Mutations in a minibinder against a DUF427 domain-containing protein

The binder covers a surface of strands and adjoining loops on a DUF427 domain-containing protein from Alphaproteobacteria, where exposed nonpolar side chains lie among charged ones. All structures and changes in binding described here come from computation, not experiment.

Target sequence: MFVASLGDTVIAKSEDCLVIENNIYFPENDVKTEYLFQTETLTRCPWKGMATYFDIKTMENSVKDGAWSYLRPKSKAKRIKGHIAFWKDVVVKELPAN

Starting binder, 65 residues: PPDEPVNLENEADLEEAVEEMPPEQLYNVLMKYLRRHPGISSAARRIILRFLRRVMAMMRRQRQQ

Predicted structure:
Amino acid sequence: MFVASLGDTVIAKSEDCLVIENNIYFPENDVKTEYLFQTETLTRCPWKGMATYFDIKTMENSVKDGAWSYLRPKSKAKRIKGHIAFWKDVVVKELPAN
Amino acid sequence: PPDEPVNLENEADLEEAVEEMPPEQLYNVLMKYLRRHPGISSAARRIILRFLRRVMAMMRRQRQQ
């Protein structure tokens, strides 16, 4: 199980994450998307495709472009569709499943 | 993540984005860019507006299907 937190606020928790290139990808249904606000940032990856980015804003903290997602991933990365990954000040921890 | 930035003021980059993204997502990105970057050149603004019109047309066709 993985948990993503910004400060003391849990923003995602899931037993169904994917691990790709050392990043933990959460199914979007397991993410508290009320904290995520899409930005104008786009990047491209030759094999994953276009990534869109999100600001993360909680009551006490904010992180610019702290999350990203590949909404229409290329064929090699189809599994990543509908998943969200985090970086910067977002802490992702692996916990025992119970 | 160490991905290559997309330049929303560049026609070739915008053409790739139209092909690689859902039109609703690109619309949101371009609208946010215009709002957050009021100081861009007239040429860049015209390019972005042209792609916005194209994306809006794509969104209309999808809703009619």

The binder's N-terminal loop runs along target Leu42 to Arg44, its first helix lies by Met50, and its second faces Gln38 to Glu40. Each candidate is compared with the reference, the best design so far, which is initially the starting binder. Mutations always refer to the binder.

Candidate 1, p.Pro1Asp with p.Met21His, scores far below the reference. Binder Pro1 rests against target Tyr53, Trp68 and Trp87, whereas aspartate leaves these rings and sits near the like charge of target Glu21. Binder His21 keeps target Leu42 but trades Met50 for Thr52 and Leu71. Both mutations put polar groups at nonpolar contacts, so either could be responsible.

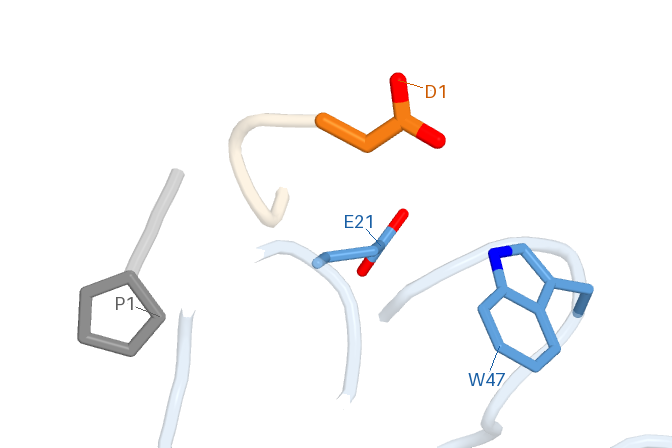
p.Pro1Asp near target Glu21 and Trp47, with the old binder laid onto the new pose; close-ups show old side chains in gray, new ones in orange and target residues in blue. In every panel, a dashed line is a polar contact in that particular model; some don't hold up in repeat predictions, and the text doesn't count them.

Candidate 2 combines p.Pro22Leu and p.Lys32Arg and ranks level with the reference, which is retained. Leucine keeps proline's contact with target Leu71 and adds Arg72, while arginine shifts from target Gln38 and Thr39 to Thr39 and Glu40. The binder's Met21 backbone gains a hydrogen bond to target Arg72 and its Gln25 loses one to Gln38, changes that may offset each other.

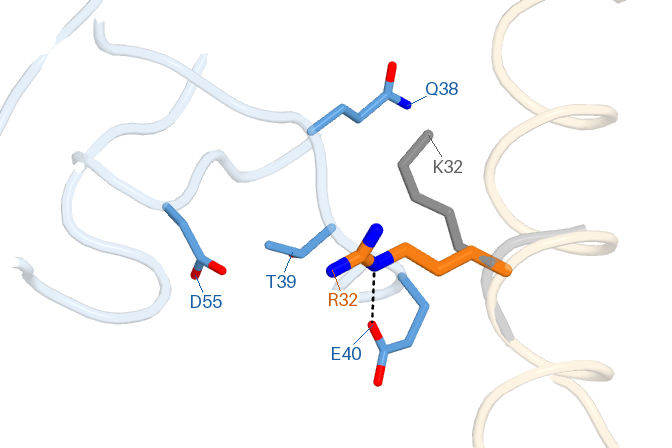
p.Lys32Arg with target Gln38, Thr39, Glu40 and Asp55.

With p.Glu20Asp and p.Met21Leu, candidate 3 shows no clear predicted change and is set aside. The shorter acid still touches target Met50 and forms the salt bridge to Lys74. Leucine preserves methionine's packing on target Leu42 and Met50, adding Thr52 and a backbone hydrogen bond to Arg72. Both mutations conserve the original chemistry, which probably explains the tolerance.

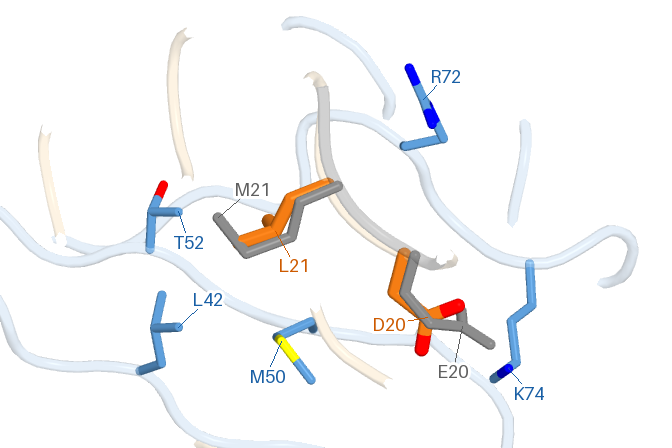
p.Met21Leu and p.Glu20Asp with target Leu42, Met50, Thr52, Arg72 and Lys74.

Candidate 4 carries p.Asp3Gln and p.Lys32Met and scores about even, leaving the reference in place. Binder Asp3 lies against target Thr43, Arg44 and Cys45 and hydrogen-bonds to Tyr70; glutamine only grazes that segment and lacks the bond. Methionine touches target Thr39 and Glu40. Neither the aspartate's hydrogen bond nor the lysine's charge appears essential.

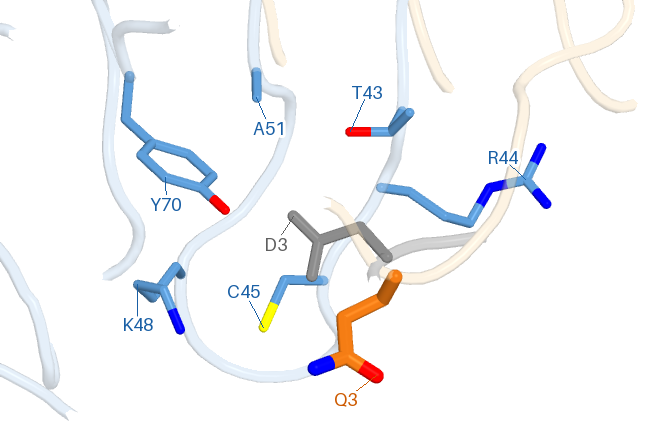
p.Asp3Gln with target Thr43, Arg44, Cys45 and Tyr70.

The pairing of p.Pro1Met and p.Lys32Tyr in candidate 5 brings a large predicted loss. Of the target aromatics that proline touches, methionine retains only Trp87. Tyrosine covers target Gln38, Thr39 and Glu40, so lost contact is evident only at the binder's terminus. Proline's compact ring may suit that site, although a cost from the bulky tyrosine cannot be excluded.

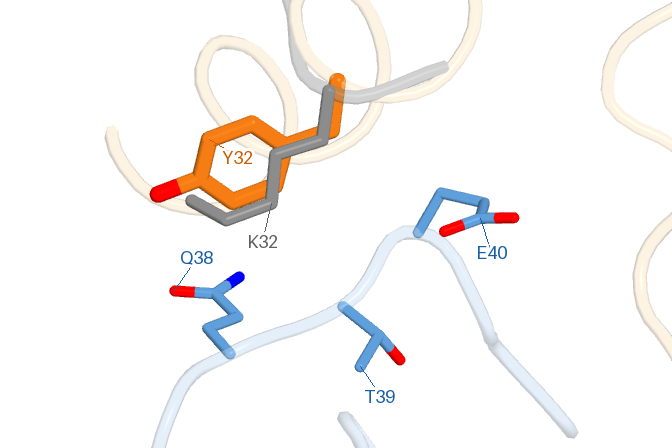
p.Lys32Tyr with target Gln38, Thr39 and Glu40.

Candidate 6, bearing p.Pro5Trp and p.Val6His, ranks far lower. Binder Pro5 makes little contact, but Val6 pairs its backbone with target Leu42 and nestles among Leu42, Thr43, Arg44 and Met50. The mutant cannot be placed reliably, so its contacts are unknown. Plausibly, larger rings disturb a strand-like pairing that suits the small, branched valine.

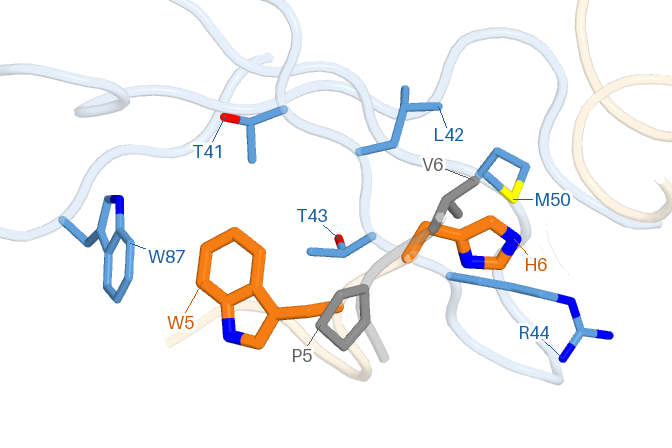
p.Val6His and p.Pro5Trp with target Leu42, Thr43, Arg44 and Met50.

In candidate 7, p.Asp3Leu and p.Lys32Ala come out far behind in the prediction. Leucine makes no consistent contact in place of aspartate's, and alanine gives up target Gln38 and Thr39, touching only Glu40. Binder Glu20 also leaves target Met50, and binder His37 loses its hydrogen bond to Glu40. The interface thins at separate sites, and the cost cannot be assigned to one mutation.

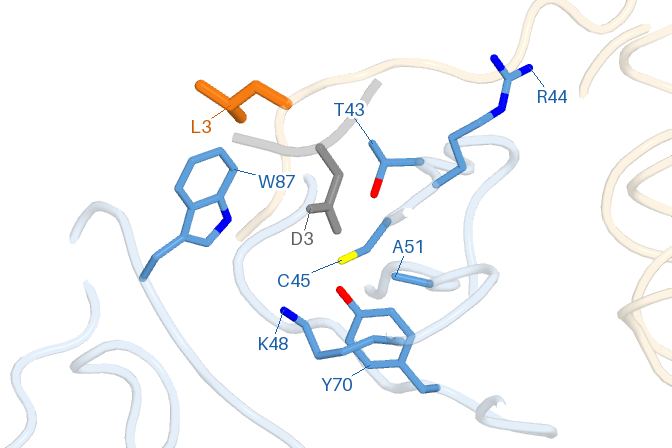
p.Asp3Leu with target Thr43, Arg44, Cys45 and Tyr70.

Candidate 8 introduces p.Ala17Tyr and p.Glu19Asp and scores well below the reference. Tyrosine presses on target Met50, which alanine only brushes, and aspartate keeps the backbone hydrogen bond to Arg72. Binder Glu20 gains a salt bridge to target Arg44, but binder Asp13 loses its own, Val6 leaves Arg44, and Glu16 leaves Met50. The large ring may crowd its neighbors out of position.

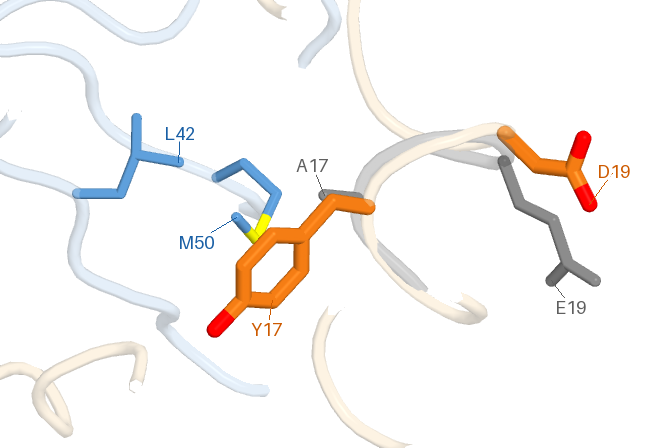
p.Ala17Tyr and p.Glu19Asp with target Leu42 and Met50.

A large predicted loss follows p.Met21Lys and p.Gln25Gly in candidate 9. In the reference, binder Met21 lies on target Leu42 and Met50, while binder Gln25 bonds to Gln38 and touches Leu71. No dependable pose emerges for the mutant. A charge on the nonpolar patch could be costly, as could a flexible glycine in the second helix.

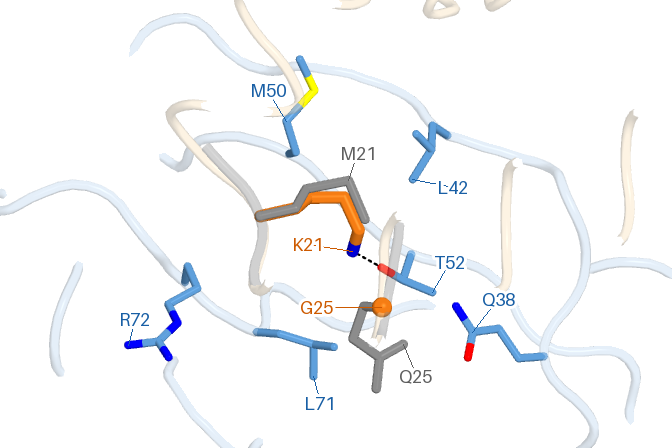
p.Met21Lys and p.Gln25Gly with target Gln38, Leu42, Met50 and Leu71.

Candidate 10, p.Glu20Val with p.Gln25Glu, ranks alongside the reference and is not adopted. Valine stays on target Met50 but cannot form the salt bridge to Lys74, and binder Ala17 now packs against Met50 too. Glutamate reproduces glutamine's contacts with target Gln38 and Leu71. The salt bridge thus seems dispensable, or is compensated here.

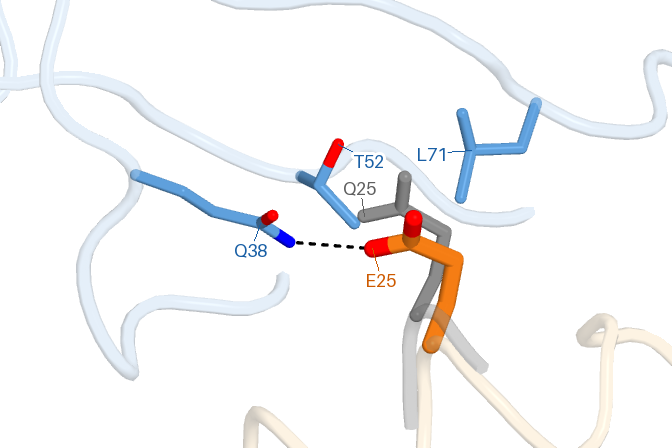
p.Gln25Glu with target Gln38, Thr52 and Leu71.

Candidate 11 contains p.Asn10Asp and p.Lys32Ile, scores above the reference and replaces it. Binder position 10 has no persistent target contact before or after. Isoleucine keeps lysine's contacts with target Gln38 and Thr39 and adds Glu40. It may fit their nonpolar carbons well, but tyrosine reaches the same residues in candidate 5, and an indirect contribution from Asp10 remains possible.

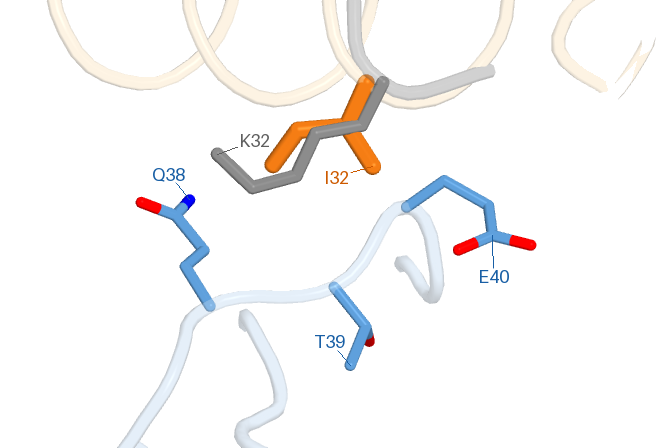
p.Lys32Ile with target Gln38, Thr39 and Glu40.

Adding p.Ala17Val and p.Glu19Arg in candidate 12 leaves the ranking essentially unchanged, and neither is kept. Valine packs against target Leu42 and Met50, which alanine hardly reaches, yet this brings no net predicted benefit. Binder position 19 only skims target Arg72 with either charge, which may be why the reversal is tolerated.

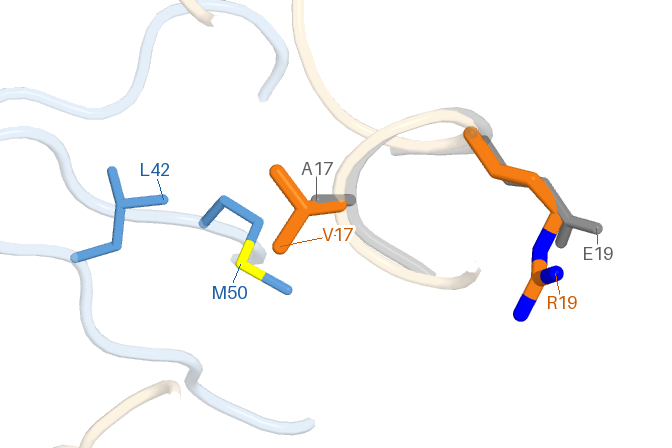
p.Ala17Val and p.Glu19Arg with target Leu42 and Met50.

Candidate 13, with p.Asp3Gly and p.Ile32Arg, comes out even in the prediction, so the reference stands. Glycine loses the hydrogen bond to target Tyr70 and only brushes Thr43 and Arg44. Arginine covers the same target residues as isoleucine and adds hydrogen bonds to the backbone of Gln38 and Thr39. The mutations may each be neutral or may cancel.

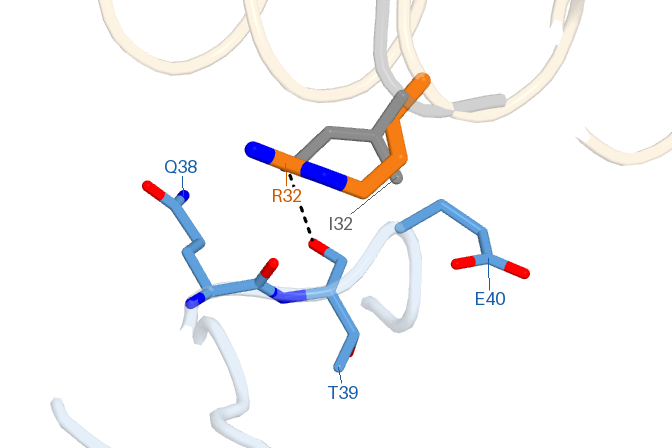
p.Ile32Arg with target Gln38, Thr39 and Glu40.

Candidate 14 joins p.Ile32Ala to p.Ile47Leu and ranks lower. Alanine again touches only target Glu40, abandoning Gln38 and Thr39, while binder position 47, in the third helix, stays off the interface. Together with candidate 7, this suggests that position 32 needs more reach than a methyl group, although alanine is never tested alone.

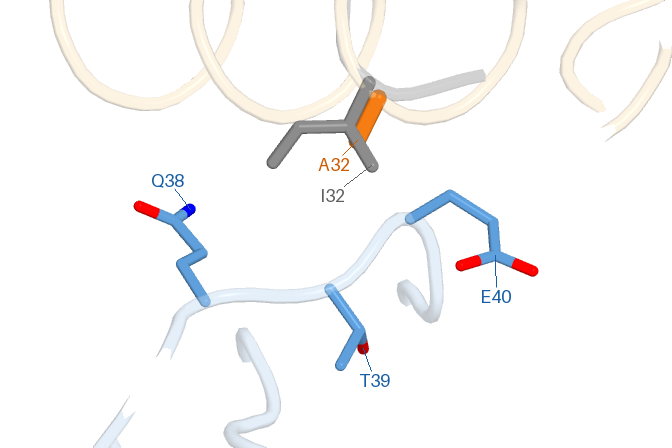
p.Ile32Ala with target Gln38, Thr39 and Glu40.

In candidate 15, p.Asp3Gly and p.Ile48Val come out ahead in the prediction, and both enter the reference. Glycine again gives up most of aspartate's contacts, binder Pro1 loses target Trp68, and third-helix position 48 has no stable target contact in either form. The contacts do not explain this result. Loop flexibility or packing within the binder might contribute.

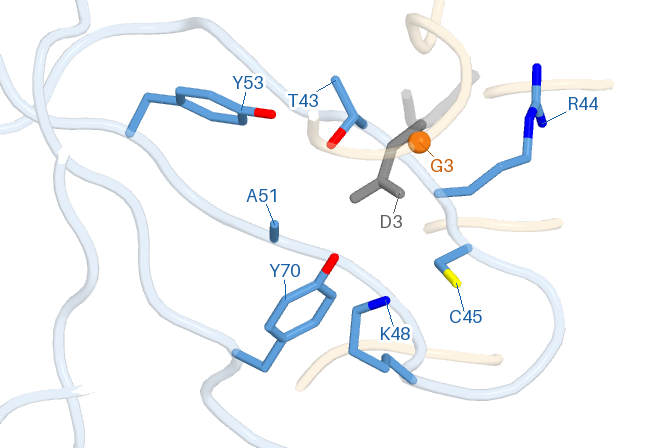
p.Asp3Gly with target Thr43, Arg44, Cys45 and Tyr70.

Candidate 16, p.Gln25Ala with p.Val29Ala, yields a predicted gain and becomes the reference. Binder position 25 exchanges its contact with target Leu71 for a backbone hydrogen bond to Gln38, and Ala29 keeps valine's contacts with Glu40 and Leu42. Binder Asn28 now bonds to target Gln38 and the binder Met21 backbone to Arg72, although Ile32 leaves Gln38 and Arg36 nears the like-charged target Lys64. Small, helix-favoring alanines may let the second helix settle closer, but their separate effects are unresolved.

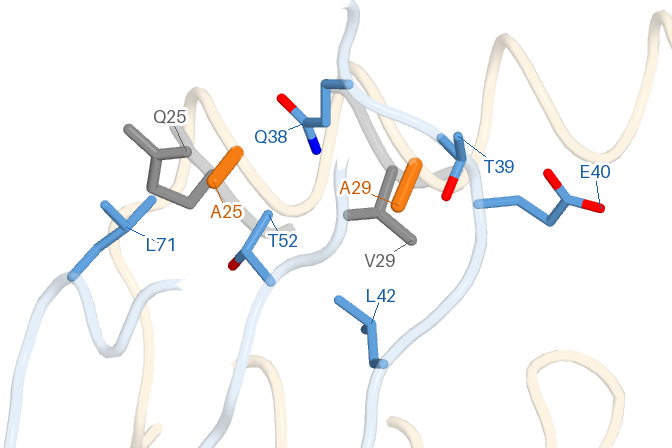
p.Val29Ala and p.Gln25Ala with target Gln38, Glu40, Leu42 and Leu71.

With p.Pro2Leu and p.Glu4Pro, candidate 17 scores below the reference. Binder Pro2 sits against target Thr43, Trp68 and Trp87, whereas leucine touches Tyr53 and Trp68. Pro4 preserves the backbone pairing with target Arg44, but binder Gly3 loses its backbone bond to Thr43 and binder Val6 its packing on Arg44. Relocating a rigid proline may bend the loop away from its preferred path.

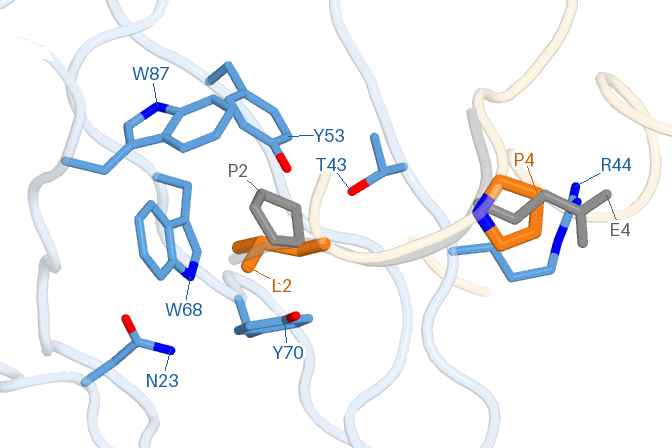
p.Pro2Leu and p.Glu4Pro with target Thr43, Arg44, Tyr53, Trp68 and Trp87.

The best design overall is candidate 16, which carries p.Asp3Gly, p.Asn10Asp, p.Gln25Ala, p.Val29Ala, p.Lys32Ile and p.Ile48Val. It ranks far higher than the starting binder, and its interface is predicted with confidence.

Final binder: PPGEPVNLEDEADLEEAVEEMPPEALYNALMIYLRRHPGISSAARRIVLRFLRRVMAMMRRQRQQ

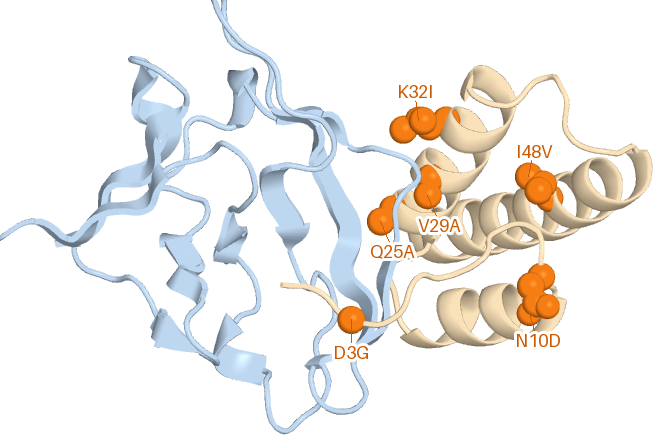
The final complex, with the target in pale blue, the binder in pale orange and side chains that differ from the start as orange spheres.

The predictions favor a binder whose N-terminal loop follows the target strand, with Pro1 and Pro2 at the tryptophan patch and the backbones of Glu4 and Val6 paired with target Arg44 and Leu42. Target Leu42 and Met50 appear to want moderately sized nonpolar partners: valine at binder position 6, methionine or leucine at 21, and nothing much larger than valine at 17. Binder Asp13 and Glu16 supply acids for target Arg44, while the charges at binder positions 3, 19 and 20 seem optional.

Along target Gln38 to Leu42, the favored second helix has alanines at 25 and 29, Asn28 bonding to Gln38, and Tyr33 and Arg36 meeting Glu40. Position 32 is best filled by a side chain that reaches target Thr39, such as isoleucine or arginine. Because mutations come in pairs, the cautions are provisional, but the predictions argue against replacing the first two prolines, large rings at 5, 6 or 17, leucine at 3, polar or charged side chains at 21, glycine at 25, and alanine or tyrosine at 32.